Mutating a nanobody against a DUF3303 protein

A surface that mixes acidic side chains with exposed hydrophobic ones poses an awkward problem: a binder must cover the greasy parts while leaving the charged groups either water or a polar partner. The largely helical site on this DUF3303 domain-containing protein from Rhodospirillales was such a surface. All structures and binding outcomes here came from a model, and none was measured.

Target: MKNYIATHSFFSEKLKADCFEAIGSMSEGEIASSMTGERAICQMTWHDGGIGMEMVCWWKAESPDAIIDQLGDMNSFFTTESKELDQTIDFNAMRG

Starting nanobody: QVQLVETGGGLVQPGGSLKLSCAASGSTSSIHAMGWYRQAPGKQRELVATMFSDGITYSEDSVKGRFTISRDNAKNTVYLQMNSLKPEDTAVYYCNANRRSAGGRSYWGQGTQVTVSS

Predicted complex (target, then binder):
């Protein structure tokens, strides 16, 4: 598993709203399960509460293709660009 | 269940044209988006174009002006008209279909090879 930063760019305001509505109909357990697979596991998602047109995710995944596969039907709401990042600096761990 | 069947791939010279077709069968009323990805050897899959159920379309910048996605609702079929083909367009082209959901899996076709060779 490698670390990826994935940027999700919504296709439109309408599809952004539809995406949040679809997620809002799911339990926390269902959301977590949908973002957890053998080849790709979402660690965190950052968004601005729906103000902008982008979300940023940290994934542990085998490849960008594995992220696309795990996203499944979510790919109808946004495009995804993934960048592999192989170095980590954890300032919280440094602070103790 | 949804099955996707692709046709129309082949070998073409640079500057040529091809038209891909993807026919959907099964429980198609829940499909919200149908479109095309492509994958060249050693590369990741990339989105090419998509058609939404309301008729709005999206195309990647690298194919805008050359590729056109269209739909025949009566046949549950999506087409990709590919004009001014370049060697860089050589890839396996996959049909993809998605529902309006956050937890469902995508449907994928088997892929069709497009080869642009000078």
């Amino acid at each position: 598993m490698k670390n990826y930063i994935a940027t999700h760019s919504f296709f439109s305001e309408k599809l952004k709203a539809d995406c949040f509505e679809a997620i809002g109909s799911m339990s926390e357990g269902e959301i977590a399960s949908s973002m957890t697979g053998e080849r790709a596991i979402c660690q965190m998602t950052w968004h601005d509460g729906g103000i902008g047109m982008e979300m940023v995710c940290w994934w542990k995944a085998e490849s960008p293709d594995a992220i696309i596969d795990q996203l499944g039907d979510m790919n109808s709401f946004f495009t995804t660009e993934s960048k592999e990042l192989d170095q980590t600096i954890d300032f919280n761990a440094m602070r103790g | 269940q949804v099955q996707l069947v692709e046709t129309g791939g082949g070998l073409v010279q640079p500057g040529g044209s091809l038209k891909l077709s993807c026919a959907a069968s099964g429980s198609t009323s829940s499909i919200h988006a149908m479109g095309w990805y492509r994958q060249a050897p050693g590369k990741q899959r990339e989105l090419v174009a998509t058609m939404f159920s309301d008729g709005i379309t999206y195309s990647e910048d690298s194919v805008k002006g050359r590729f056109t996605i269209s739909r025949d609702n009566a046949k549950n079929t999506v087409y990709l008209q590919m004009n001014s083909l370049k060697p860089e367009d050589t890839a396996v082209y996959y049909c993809n279909a998605n529902r309006r959901s956050a937890g469902g899996r995508s449907y994928w076709g088997q892929g069709t090879q497009v080869t642009v060779s000078s």

Numbering runs sequentially along each chain, without an antibody scheme. Every mutation was in the nanobody, and each trial was built on and compared with the best design so far, called the reference.

1. R99P, in CDR3, had a strongly negative predicted effect. R99 had rested against target D73, formed a salt bridge with it and hydrogen-bonded to it through the backbone. Proline has neither a charge nor a backbone NH, which may explain why the model found no convincing complex.

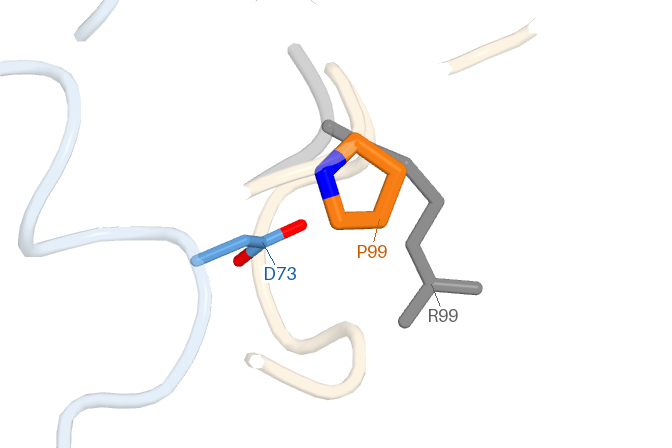
R99P beside target D73, with the old side chain gray, the new one orange and target residues blue. These views use one predicted model apiece and draw its polar contacts as dashes; the discussion ignores those that don't recur across predictions.

2. H32Y in CDR1, paired with A102L in CDR3, was inferior by the score. Tyrosine touched target L15 as histidine had. Leucine kept alanine's contact with target A22 but exchanged I23 for M26, while binder Y58 came away from target T79. Neither mutation could be blamed separately.

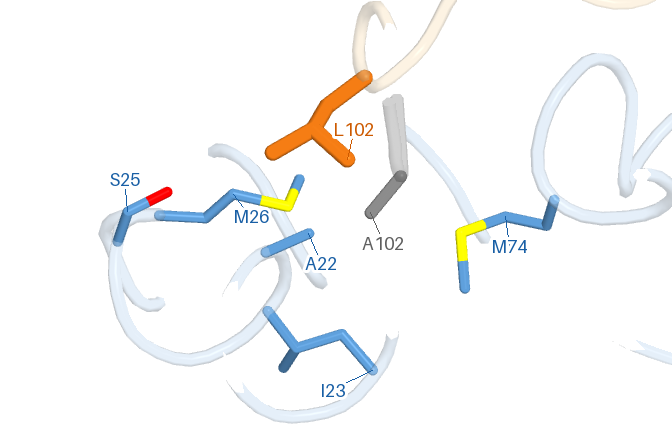
A102L among target A22, I23, S25, M26 and M74.

3. G104N had a negative predicted effect. The CDR3 glycine had made a backbone-to-backbone hydrogen bond with target D73. Asparagine lay against target S34 instead, binder G103 and R105 took over the bonding to D73, and binder S106 lost its bond to target G72. Adding a side chain apparently rearranged the loop.

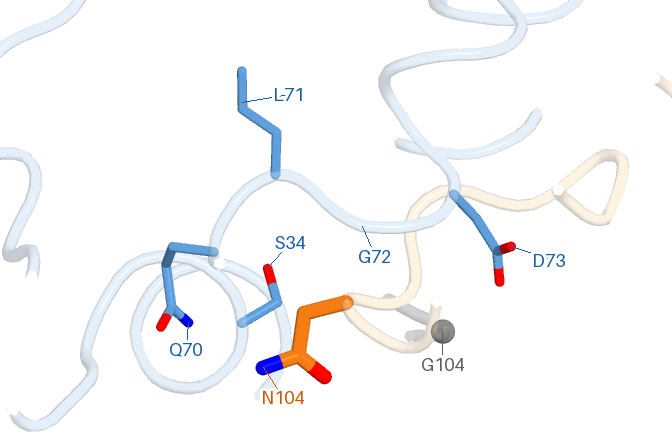
G104N with target S34, Q70, L71, G72 and D73.

4. N98T with R99P was far inferior by the score. These CDR3 neighbours had both contacted target D73, with N98 also reaching S76, and the variant had no reliable pose. R99P alone had done the same, so little could be learned about threonine.

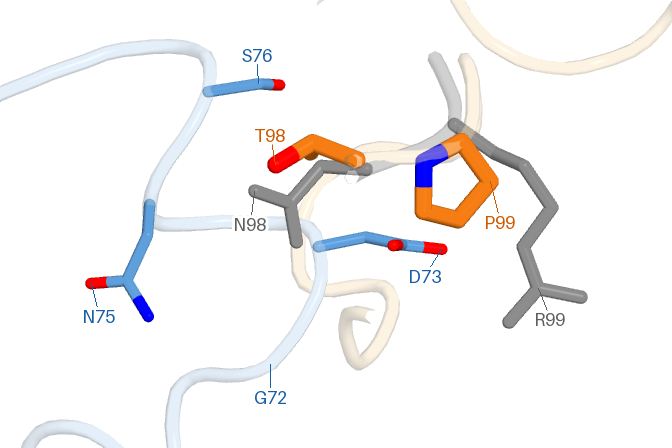
N98T and R99P laid onto the earlier design's pose, near target G72, D73, N75 and S76.

5. For A102E, the predicted effect was sharply negative. Alanine had nestled against target A22 and I23, whereas the glutamate variant could not be placed with confidence. A carboxylate in such nonpolar surroundings would probably shed water without finding a compensating partner.

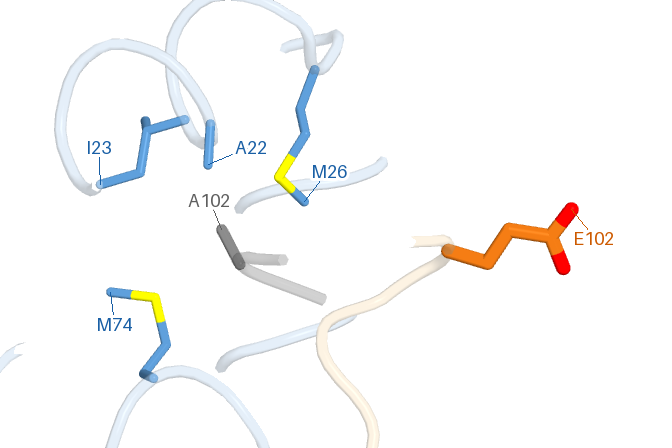
A102E overlaid on the earlier design's pose, beside target A22, I23, M26 and M74.

6. A102V was superior by the score and became the reference. The contacts moved from target A22 and I23 to M26 and M74, and framework R45 gained a hydrogen bond to the backbone of target D65. A compact, branched hydrophobe seemed to suit the two flexible methionines.

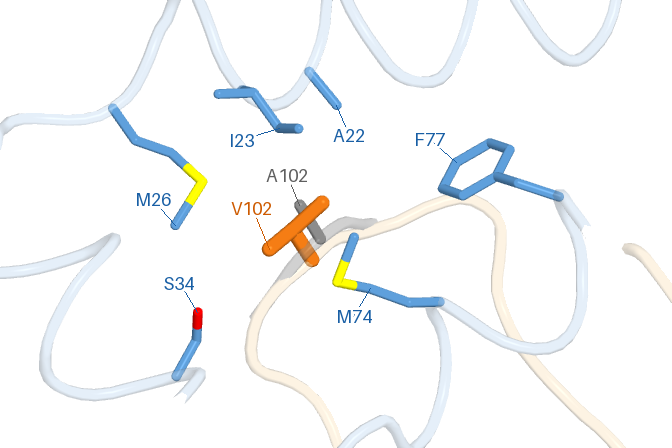
A102V surrounded by target A22, I23, M26, S34, M74 and F77.

7. R99H had a large negative predicted effect. Histidine preserved the reference's backbone hydrogen bonds to target D73 and S76 but lost both the packing and the salt bridge with D73. The backbone bonds alone were evidently insufficient with this mostly neutral ring.

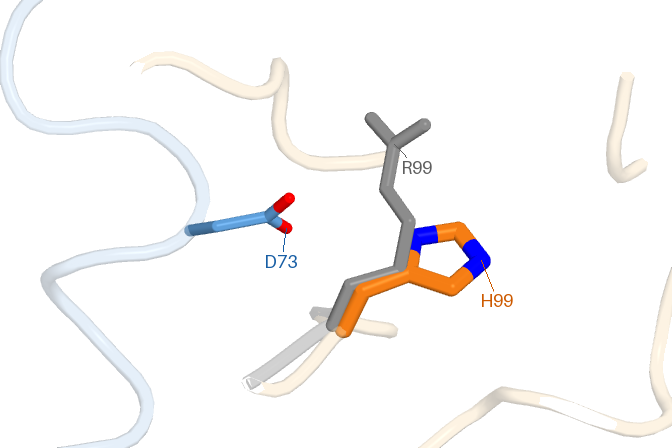
R99H next to target D73.

8. T50P in CDR2, together with G104D, proved far inferior by the score and left no credible pose. T50 had touched target F11, and G104 had bonded to the backbone of target D73. Proline could have distorted its strand, or aspartate could have been repelled by D73; the trial did not distinguish these.

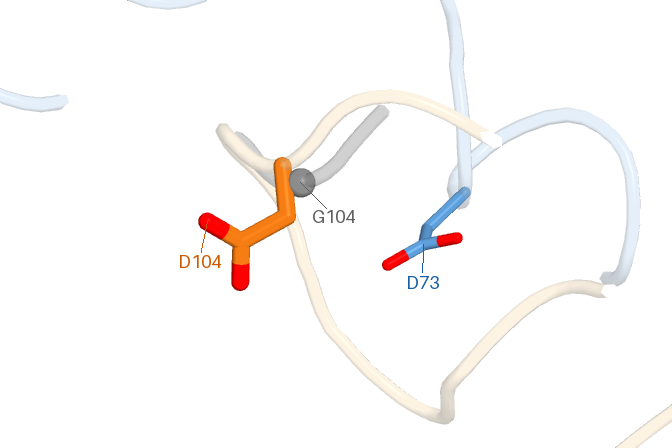
G104D near target D73.

9. N98P plus S106G, both in CDR3, gave a strongly negative predicted effect. Proline retained the contacts with target D73 and S76 and added N75. Glycine replaced serine's packing and hydrogen bond at target G72 with a backbone bond to D73. Elsewhere, binder A33 left target S76 and binder R45 lost the bond gained in trial 6, hinting at a wider shift.

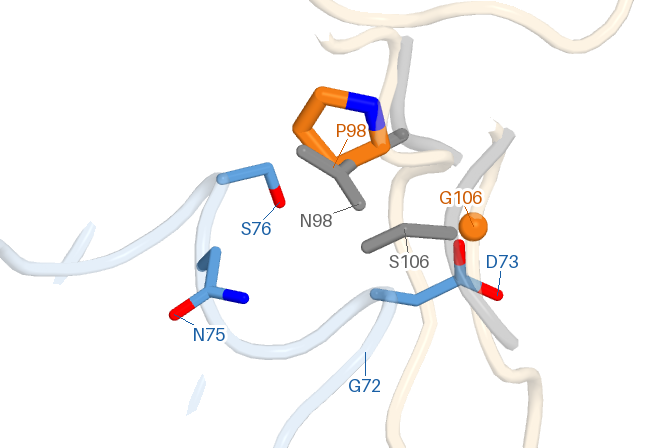
N98P and S106G with target G72, D73, N75 and S76.

10. The predicted effect of R105K with S106G was positive, and both were carried forward. In CDR3, R105 had hydrogen-bonded to the backbone of target D69, whereas lysine only grazed D69, G72 and D73. G106 again traded target G72 for a backbone bond to D73. That bond may have helped, though neither mutation was isolated. The result also made proline the likelier problem in trial 9.

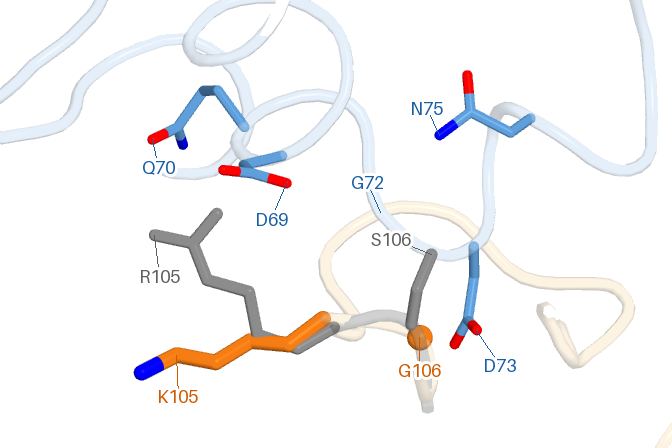
R105K and S106G alongside target D69, Q70, G72, D73 and N75.

11. H32F with R100P came out about level by the score and was not kept. Phenylalanine maintained the contact with target L15. Proline, in CDR3, merely brushed target S76 and F77, giving up arginine's salt bridge to D18 but also its proximity to the positive K14. Gains and losses may have cancelled.

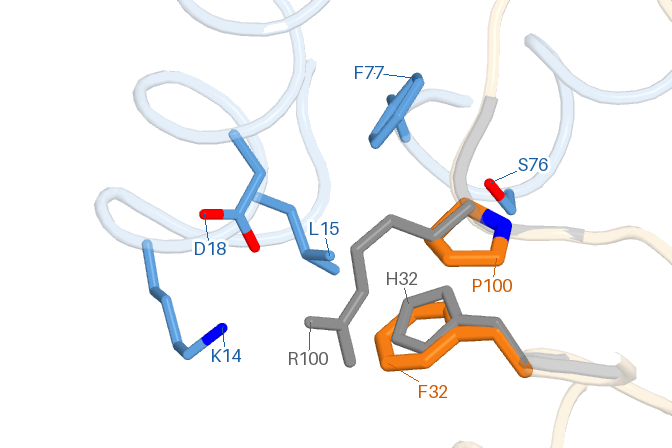
R100P and H32F with target K14, L15, D18, S76 and F77.

12. I56G had an essentially neutral predicted effect, so the reference stood. Neither residue at this CDR2 position contacted the target consistently, and an added contact between binder V102 and target A22 brought no evident benefit.

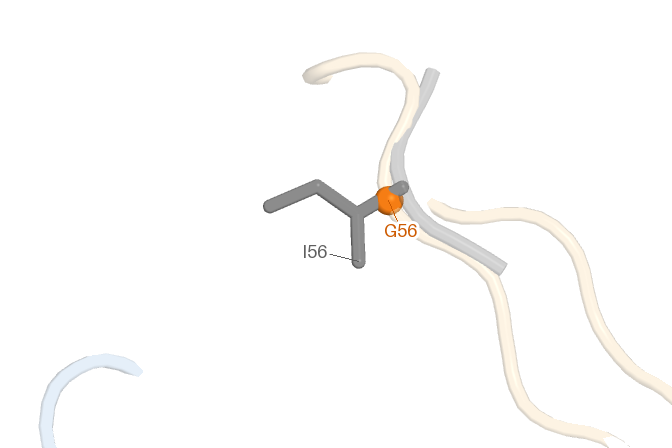
I56G, with no target residue close enough to be drawn.

13. H32F with R100K was superior by the score and became the reference. F32 lay against target S76 as well as L15. Like arginine, K100 packed against target D18 and F77 and formed a salt bridge with D18, still close to K14. Binder Q44 gained a bond to the backbone of target S82, while binder N98 left S76. Comparison with trial 11 favored lysine over proline, plausibly for those retained contacts, but did not establish phenylalanine's own contribution.

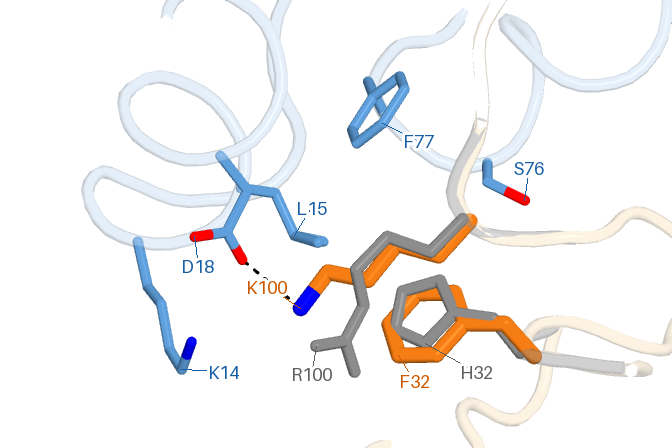
R100K and H32F beside target K14, L15, D18, S76 and F77.

14. F32L combined with V102F had a negative predicted effect. Leucine kept target S76 but swapped L15 for F77, and binder Q44 lost its bond to target S82. F102 reached the same two methionines as valine, so its bulk bought no new partners. Either mutation could have been responsible.

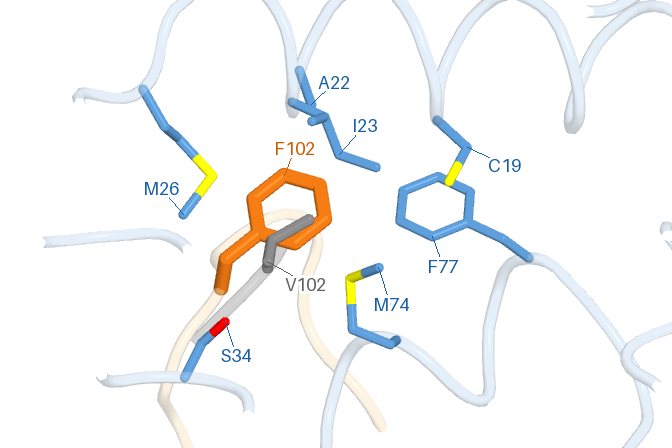
V102F among target C19, A22, I23, M26, S34, M74 and F77.

15. Y58H in CDR2, with R99N, left the score roughly unchanged, and neither was adopted. Histidine touched target F11 as tyrosine had. Asparagine lost the salt bridge but kept the backbone bonds to target D73 and S76 and, unlike H99, still packed against D73. Close fit may therefore have mattered more than charge, unless Y58H masked a loss.

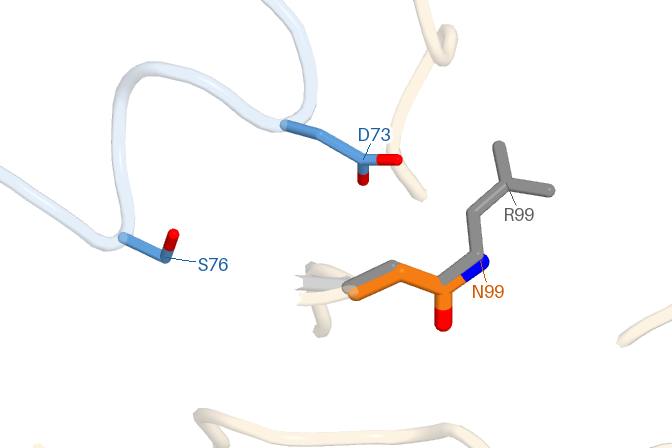
R99N with target D73 and S76.

16. G106K was far inferior by the score. Glycine had bonded to target D73 through its backbone, and with lysine no dependable pose emerged. Despite the acidic surroundings, a long cation apparently did not fit where serine and glycine had.

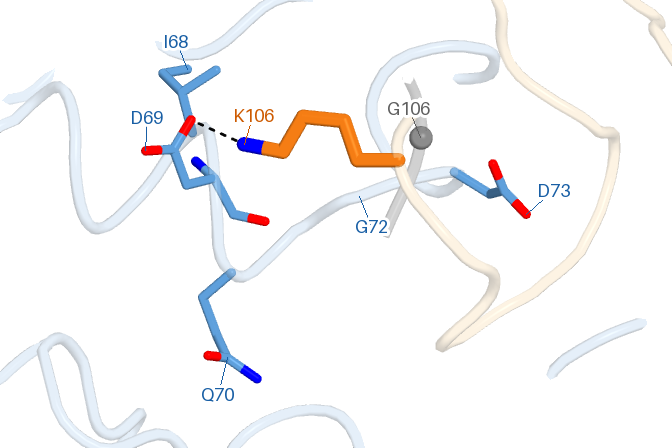
G106K near target I68, D69, Q70, G72 and D73.

17. F52Y in CDR2, with V102W, had a heavily negative predicted effect. Tyrosine kept target L15 and hydrogen-bonded to the backbone of S76 but left F11. Tryptophan added target C19, I23 and M35 to its contacts with M26 and M74. Meanwhile binder A33, Q44 and T50 lost target S76, S82 and F11, respectively. The new contacts may have come at the cost of the overall seating.

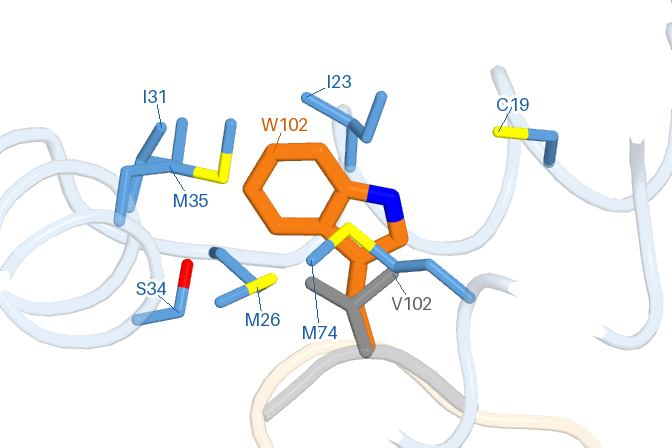
V102W amid target C19, I23, M26, I31, S34, M35 and M74.

18. I56G with N98A was about equal to the reference by the score and was not retained. Position 56 remained away from the target, while A98 touched target D73, as asparagine had, and also S76. Since I56G had been neutral before, the amide at 98 appeared dispensable.

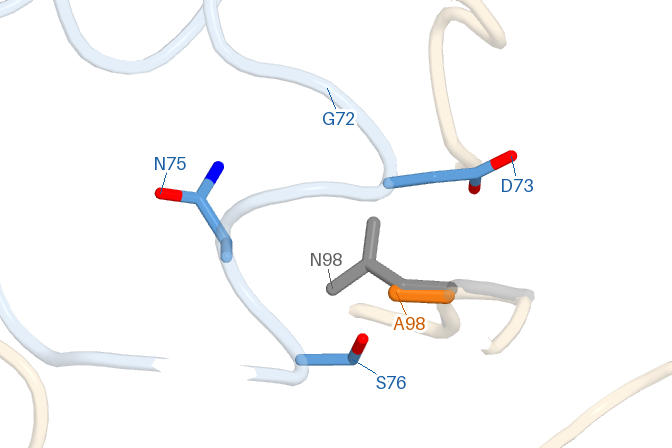
N98A beside target G72, D73, N75 and S76.

19. R99I with S101D had a negative predicted effect. Isoleucine kept the backbone bonds to target D73 and S76 and the packing on D73, without the salt bridge. In CDR3, S101 had hydrogen-bonded to D73, but aspartate made only glancing contact with target D73, M74, S76 and F77. Repulsion between the aspartates was plausible, although isoleucine could have contributed.

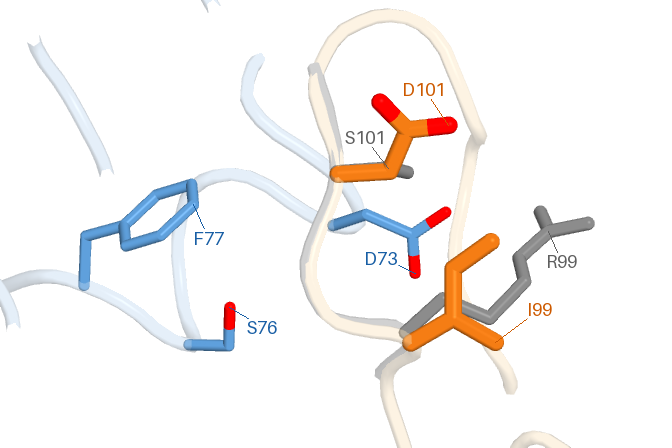
R99I and S101D with target D73, S76 and F77.

The best design came from trial 13 and carried H32F, R100K, A102V, R105K and S106G. It was far superior to the start by the score, with a confidently predicted interface.

Final nanobody: QVQLVETGGGLVQPGGSLKLSCAASGSTSSIFAMGWYRQAPGKQRELVATMFSDGITYSEDSVKGRFTISRDNAKNTVYLQMNSLKPEDTAVYYCNANRKSVGGKGYWGQGTQVTVSS

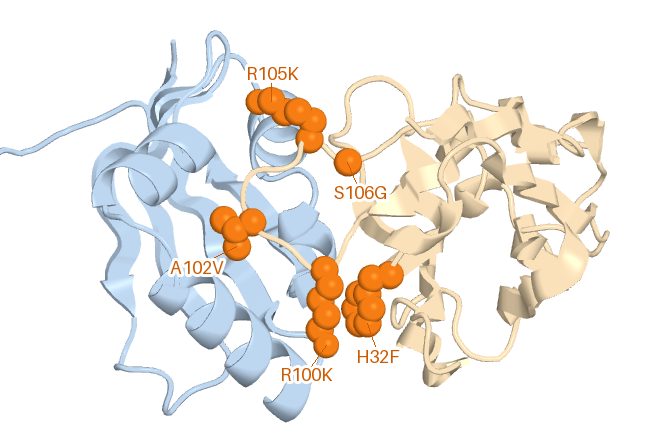
The whole final complex, with the target pale blue, the nanobody pale orange and side chains that differ from the start as orange spheres.

Overall, the predictions favored a CDR3 fitted closely around target D73, with backbone bonds from binder 99, 104 and 106 and a hydrogen bond from S101. They preferred glycine at 104, a tiny residue at 106, and arginine or possibly asparagine at 99. Valine did best at 102, against target M26 and M74, while lysine at 100 paired with target D18. Binder F32, L47, T50, F52 and Y58 covered the hydrophobic patch at target F11 and L15. Framework Q39 and R45 supplied polar partners for target D65, with R45 also reaching D69 and W108 resting on target I68, although these three were never varied.

The predictions argued against proline or histidine at 99, glutamate at 102, asparagine at 104 and lysine at 106. With less certainty, because they were tested only in pairs, they also disfavored proline at 98, bulkier hydrophobes at 102 and new acidic side chains near target D73.